Q: The target is a DUF523 domain-containing protein from Pseudomonadota, with this sequence: MSGHPPILISACLLGQPVRFDGQGKPQQHEVLERWRSLGCLVPLCPEVAGGLGVPRPPAEIQPGASAMDVLQGRAQVKTQSGQDVSDAFRRGAMEAGRLARQLGIQVAVLKARSPSCGHAEVYDGHFHGRLTAGHGLTAAHLIELGVRVFHEGELDAAWQAWRGLGQPGWADDGASAG

The starting minibinder is: WDYFDEYAIYLFMRRLKKKNPKKFKKFRKIVKKFLKLIKKLKKKGDLSPNNEDFKYAAIAYQKLIQKFIKLLE

Co-folded model of the target and the binder:
């Protein structure tokens, strides 16, 4: 099959209809086509893997809390109506981590801004469309495990990081002359 | 377009076959059912998000991943 390292990707970015509103978010990008032809993509939706349905109410991390606070049981992920969905988000993050360990995944492309998949920024918990610095639960957990995380706007950078897992650029020790 | 990347499924099967051949046989049956579902979906050619068969297949794919992880525990 593929001799290339597997790469984790949020399933909605390939067009699977698993987002909270029942839509996909398919991306048109040559990097994705390269990965597809190489046979190394591993799609996952951590929210569905954690037991949430499709469709489902949108959720945000509690204001002022980090993803790690939620993973450690100190804060919550809630819907706008106040429903606590933290256990499902924790399960999805843990499933993503187990999958990454089992398959040797070192690079992931995750859907931006999601309370599960977002990296670098997430919604601030007030349901007003405002962003704050931080990660979603799955992104934070994968980063803790040493996985490099990118979003769909960073596919060229993700490609470079993934290419760096392969061959000779990693073997800097003892060979800098070419 | 291949919304359900079969390469990932083959990777799951190869990994499980090497680690636990007895559990691989159970997982193989689940994979066969899923691939029949995908084959029917591809023949119809309707891959809109409103297609209930497409939605069902996407959820079934996520459950397939959950089963793979559980069988490797």

A: Every structure and every effect on binding described here comes from computation rather than experiment.

Q: Phe4 to Ala in the binder: keep or toss, binding-wise?

A: Keep; predicted binding improves, and this becomes the working design. Phe4, in the binder's opening loop, lay against target Gln16, while alanine finds no lasting partner. The binder's Trp1 now meets Gln16 and its Leu11 reaches target Trp170, though its Tyr3 and Gln62 lose hydrogen bonds to Gln16. Removing the ring may let the loop settle differently, but the contacts give no clear reason for the gain.

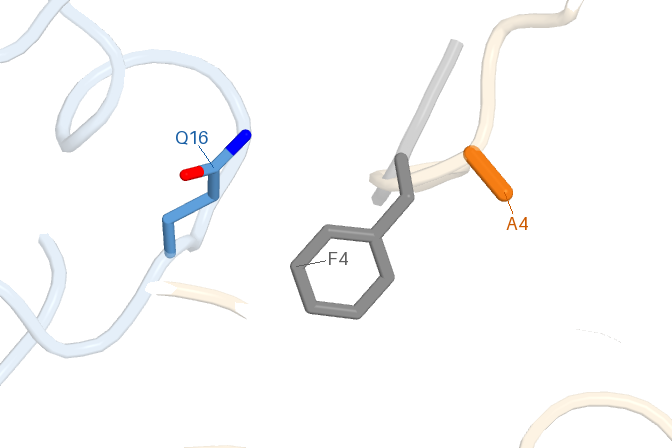
Phe4 to Ala beside target Gln16, with the old side chain gray, the new one orange and target residues blue. The close-ups each come from a single predicted structure, whose polar contacts are dashed; some don't hold up in repeat predictions, and the text doesn't count them.

Q: Should Ala8 to Val with Arg15 to Lys, both in the binder's first helix, be avoided?

A: Yes, predicted binding drops, so neither is kept. Valine presses against target Val42, which alanine only grazed, while binder Phe12 loses touch with it. Lysine stays beside target Leu103 but lacks arginine's hydrogen bond to the backbone of target Gln102. Crowding or the missing bond could be responsible.

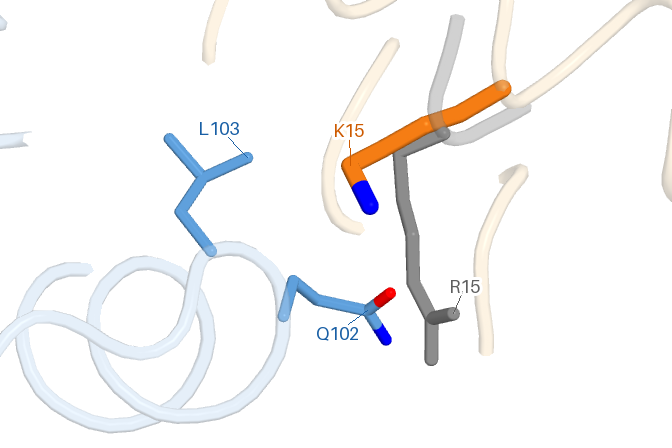
Arg15 to Lys near target Gln102 and Leu103.

Q: Does Gln62 to Asn disrupt the binder's association with the target?

A: Yes, predicted association is severely disrupted, and Gln62 stays. From the binder's third helix, glutamine nestles against target Leu44, Cys45 and Val48 and hydrogen-bonds to the Cys45 backbone. Asparagine, one carbon shorter, keeps that bond and adds one to target Gln16, but no longer reaches Leu44. Reach seems to matter here as well as hydrogen bonding.

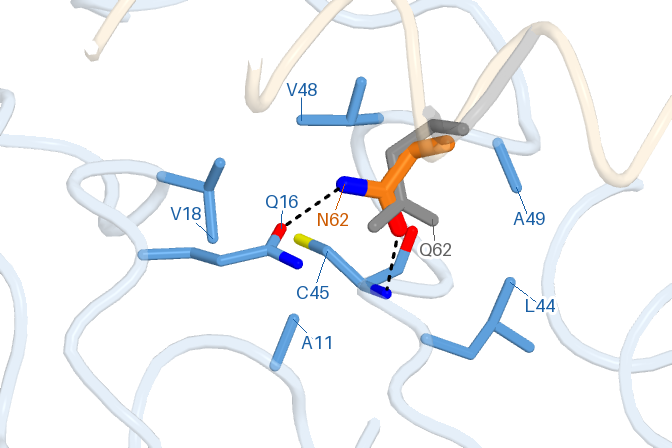
Gln62 to Asn among target Gln16, Leu44, Cys45 and Val48.

Q: Asp5 to Phe: keep or toss?

A: Keep; modelled binding improves, so Phe5 joins Ala4 in the working design. Aspartate, at the start of the first helix, had no consistent partner. The ring lies against target Gln16, taking over from binder Trp1. A flat aromatic face probably covers glutamine better than a small, charged group that prefers water.

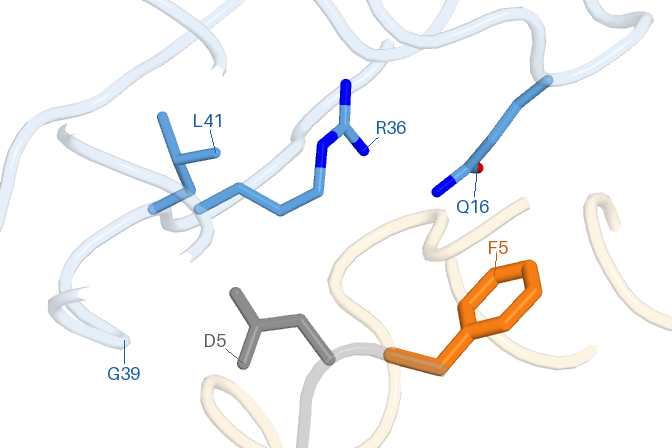
Asp5 to Phe with target Gln16, Arg36, Gly39 and Leu41.

Q: Should Tyr3 to Glu with Arg15 to His be avoided?

A: Not necessarily; the pair is predicted to be neutral, and the working design stands. Glutamate gives up tyrosine's hold on target Gly15 and Gln16, while binder Trp1 returns to Gln16. Histidine loses target Trp170 but still touches Leu103 and, unlike lysine, preserves the hydrogen bond to the target's Gln102 backbone. That hints that the bond is useful, though neither replacement at position 15 comes alone.

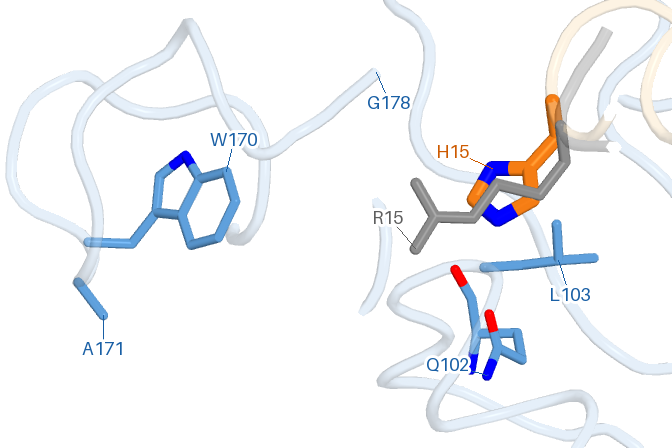
Arg15 to His near target Gln102, Leu103 and Trp170.

Q: Does Glu73 to Lys disrupt association?

A: No, computed association is essentially unaffected, and the mutation is not adopted. The binder's last residue formed a salt bridge with target Arg98, and lysine puts a positive charge there instead. A flexible chain end, with water screening the charges, may explain the tolerance.

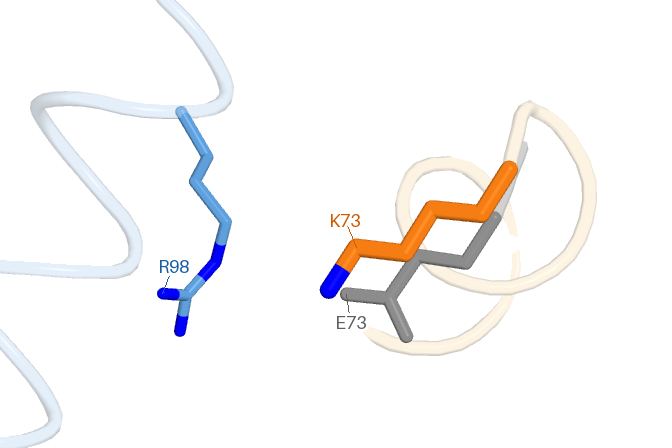
Glu73 to Lys beside target Arg98.

Q: Leu11 to Val: keep or toss?

A: Toss; predicted binding worsens. Leucine, in the first helix, spans target Pro6 and Leu103, whereas valine touches only Leu103. Valine also branches right next to the backbone, which helices accommodate poorly, so its shape may matter more than the lost contact.

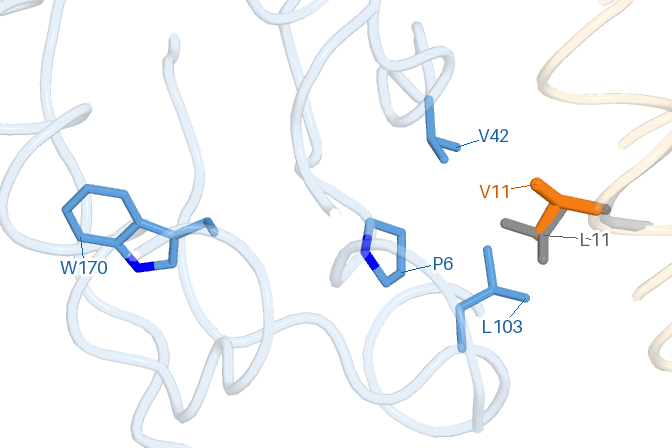
Leu11 to Val with target Pro6, Val42, Leu103 and Trp170.

Q: Should Glu73 to Asp be avoided?

A: Not necessarily; it is neutral in the model, and Glu73 remains. The shorter acid no longer pairs with target Arg98. Since both removing and reversing this attraction change little, the salt bridge appears dispensable.

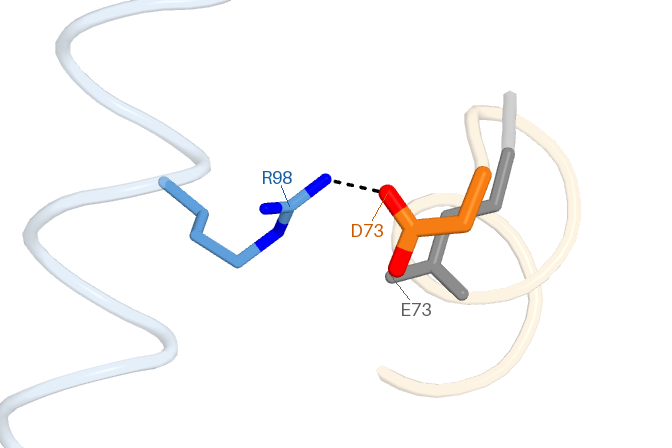
Glu73 to Asp near target Arg98.

Q: Does Gln62 to Gly disrupt association?

A: Yes, association is predicted to weaken, so glutamine stays. Glycine abandons target Leu44, Cys45 and Val48, along with the hydrogen bond to the Cys45 backbone, and may loosen the helix. Both replacements lose Leu44, which supports a need for glutamine's length. The contacts don't explain why asparagine takes the larger penalty.

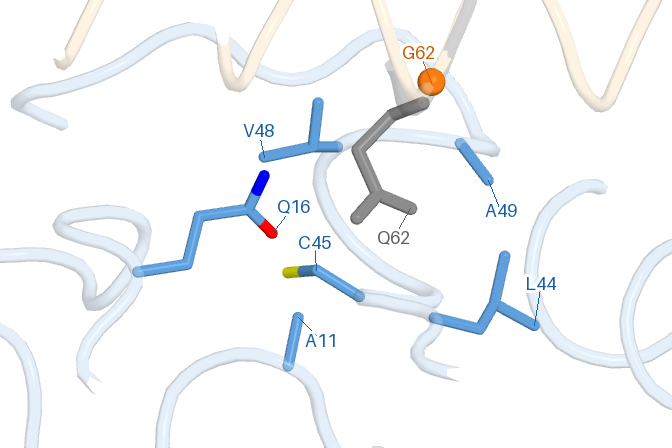
Gln62 to Gly among target Leu44, Cys45, Val48 and Ala49.

Q: Leu11 to Ala: keep or toss?

A: Either. Predicted binding is about the same, and the working design retains leucine. Alanine leaves target Pro6 and Leu103 and touches target Met1, while the binder's opening loop shifts its contacts. Alanine suits helices and loses both of leucine's partners without evident cost, so valine's trouble is more plausibly its branching than its reduced size.

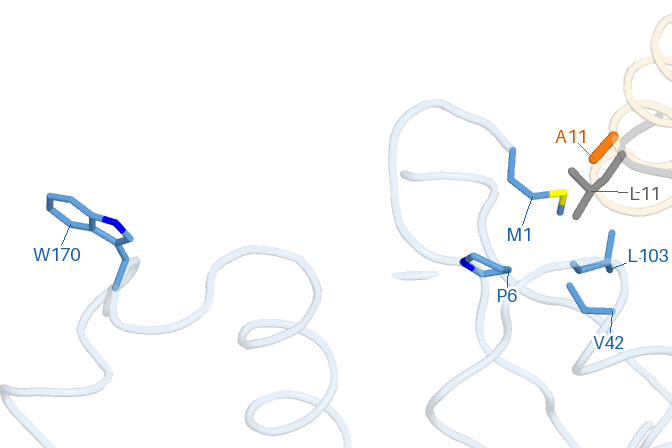
Leu11 to Ala with target Met1, Pro6 and Leu103.

Q: Should Lys55 to Arg with Gln66 to Val, both in the third helix, be avoided?

A: No, together they boost predicted binding, and both enter the working design. Arginine keeps lysine's contact with target Val54 but not Pro17. Valine trades glutamine's hydrogen bond to the target's Ala49 backbone for close contact with Ala49 and Glu95, and binder Ile59 now meets target Val48. A snugger nonpolar fit may be the benefit, but neither mutation can be credited separately.

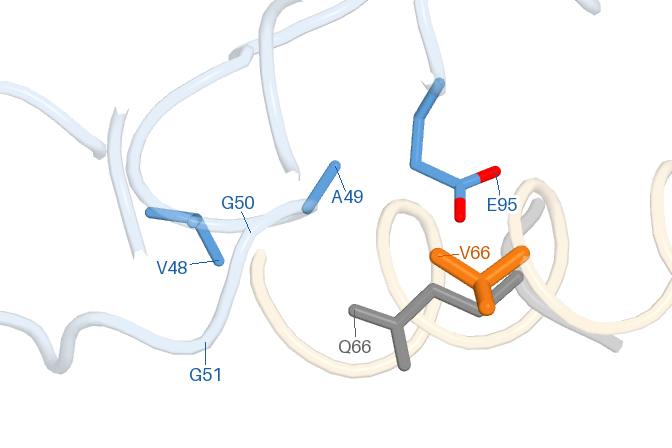
Gln66 to Val near target Val48, Ala49 and Glu95.

Q: Does Ala58 to Gly disrupt association?

A: Yes, modelled association suffers, and alanine stays. Its methyl group rests on the ring of target Pro17, while glycine only skims Gln16, Pro17 and Val18 there. Binder Arg55 also loses target Val54. Glycine probably removes a small hydrophobic contact and makes the third helix more flexible.

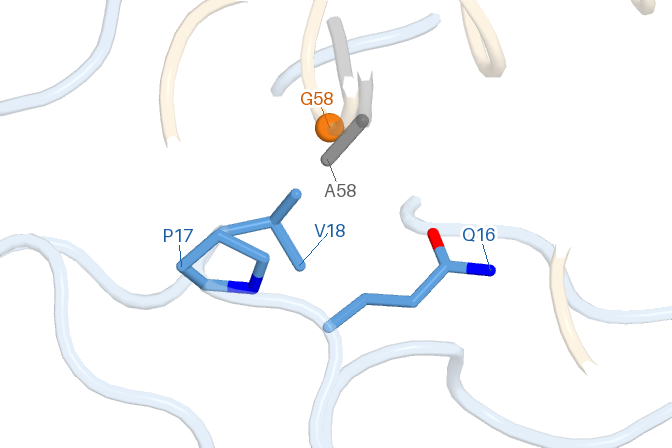
Ala58 to Gly facing target Gln16, Pro17 and Val18.

Q: Pro49 to Gln: keep or toss?

A: Either. Computed binding hardly changes, and proline is retained. In the loop before the third helix, proline touched target Gln23, while the new glutamine has no regular partner. Binder Arg55 gains a hydrogen bond to the backbone of target Gly22, and binder Ala58 loses target Pro17, so small shifts may offset each other.

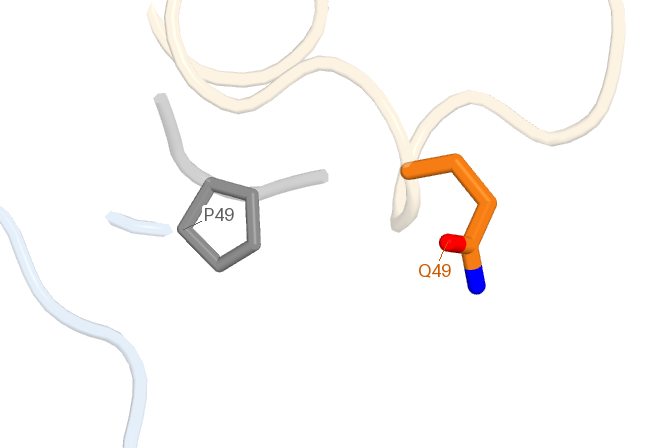
Pro49 to Gln, with the old binder overlaid on the new pose and no target residue near enough to draw.

Q: Should Pro49 to Asp be avoided?

A: Not necessarily; it is predicted to be neutral and is not carried forward. Aspartate also lets go of target Gln23, while binder Phe54 picks up target Gly15 and Gln16. With both an amide and an acid tolerated, this loop position seems peripheral.

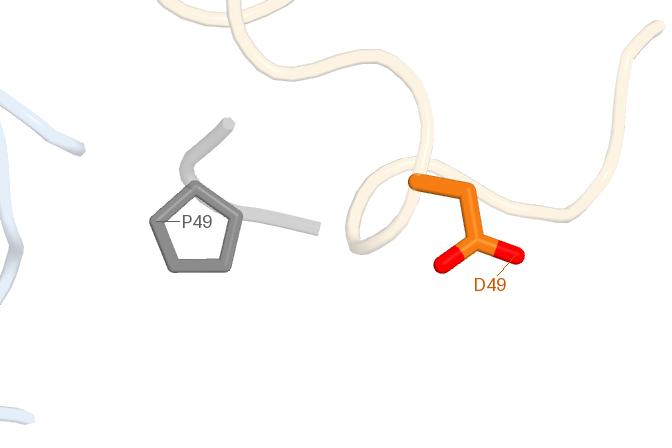
Pro49 to Asp, with the old binder overlaid on the new pose and no target residue within drawing range.

Q: Does Tyr61 to Thr disrupt association?

A: Yes, predicted association falls sharply, so tyrosine stays. Extending from the third helix, it lies against target Pro43 and hydrogen-bonds to that residue's backbone. Threonine also has a hydroxyl but does neither. Aromatic rings pair well with proline, and this one likely also supplies the reach needed for the bond.

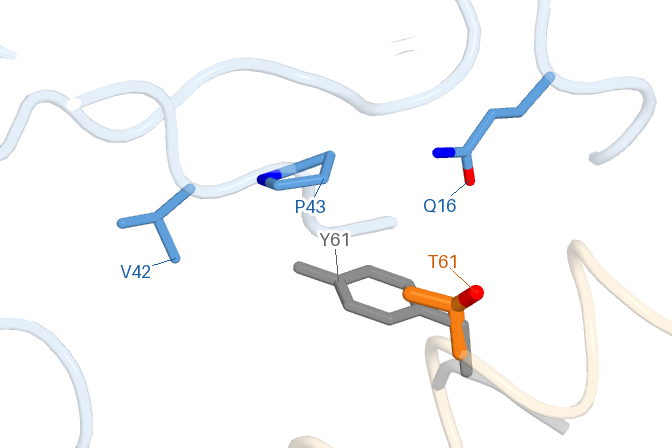
Tyr61 to Thr near target Gln16, Val42 and Pro43.

Q: Asp2 to Val with Tyr3 to Phe: keep or toss?

A: Toss; expected binding worsens. Position 2 loses its backbone hydrogen bond to target Arg36 and takes over tyrosine's contacts with target Leu14 and Gly15 and its backbone bond to Gln16. Phe3 merely touches Gln16, and binder Phe5 loses it. The opening loop appears to slip into a less favorable position, though either mutation could be the cause.

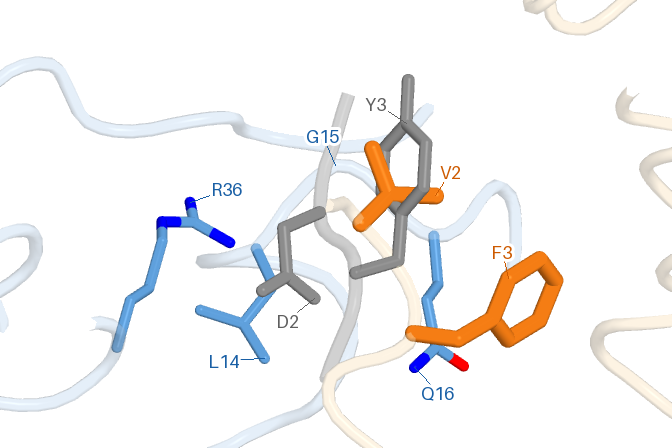
Asp2 to Val and Tyr3 to Phe with target Leu14, Gly15, Gln16 and Arg36.

Q: Should Tyr3 to Glu on its own be avoided?

A: Not necessarily; predicted binding is about level, and Tyr3 remains. Glutamate leaves target Leu14, Gly15 and Gln16 and only brushes target Arg36. Binder Trp1 moves onto Gln16, perhaps compensating. Tyrosine's contacts thus look replaceable, which casts suspicion on Asp2 to Val in the previous design without isolating it.

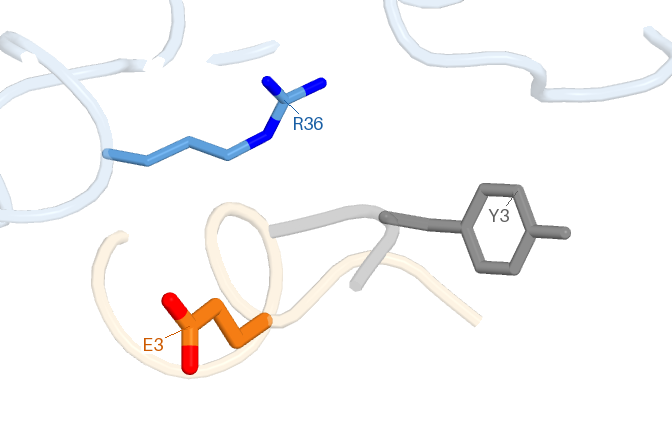
Tyr3 to Glu near target Arg36, with the old binder overlaid on the new pose.

Q: Does Ala58 to Gly with Gln62 to Asn disrupt association?

A: Yes, predicted association is disrupted, and neither is kept. Glycine again loses its seat on target Pro17, and asparagine again bonds to target Gln16 and Cys45 while missing Leu44. Binder Phe68 also leaves target Leu99 and Leu103. The drop is smaller than for asparagine alone, but that was in an earlier working design, so it does not show that glycine helps.

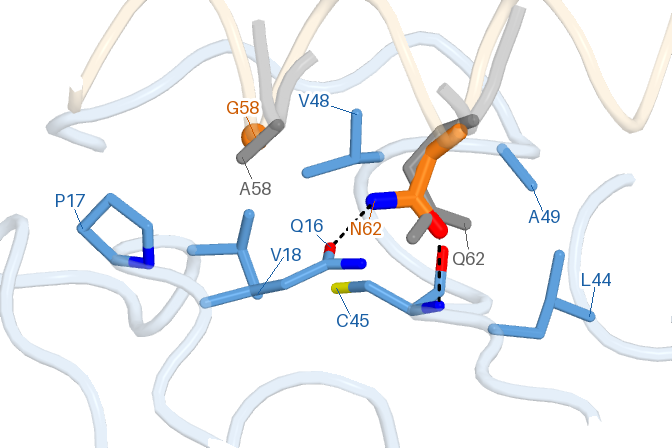
Gln62 to Asn and Ala58 to Gly with target Gln16, Pro17, Leu44, Cys45 and Val48.

Q: Which design comes out best overall?

A: The one combining Phe4 to Ala, Asp5 to Phe, Lys55 to Arg and Gln66 to Val. It is predicted to bind far better than the start, with a confidently modelled interface. Its sequence is: WDYAFEYAIYLFMRRLKKKNPKKFKKFRKIVKKFLKLIKKLKKKGDLSPNNEDFRYAAIAYQKLIVKFIKLLE

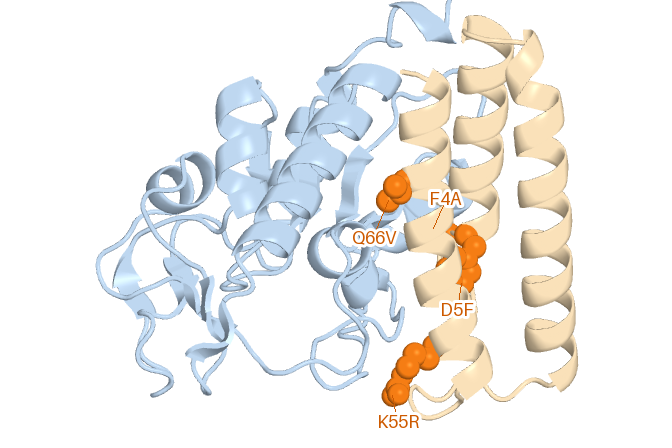
The final complex, with the target pale blue, the binder pale orange and side chains that differ from the start as orange spheres.

Q: What does this target want from a binder?

A: The predictions favor a closely fitted third helix: aromatic Tyr61 against target Pro43, the long amide of Gln62 reaching target Leu44 and the Cys45 backbone, and Ala58's methyl on target Pro17. Arg55 and Val66 are favored as a pair. The binder's hydrophobic Phe12, Ile65, Phe68 and Ile69 cover the target's patch around Val42, Leu44, Leu99 and Leu103, although no mutation tests them.

Near the binder's start, the models prefer a small residue at 4, an aromatic at 5 beside target Gln16, leucine or alanine at 11, and possibly a hydrogen-bond donor at 15 that reaches the target's Gln102 backbone. Positions 3, 49 and 73 tolerate the polar or charged replacements tried.

They argue against shortening Tyr61 or Gln62, glycine at 58, valine at 11, and the pairs Val8 with Lys15 and Val2 with Phe3.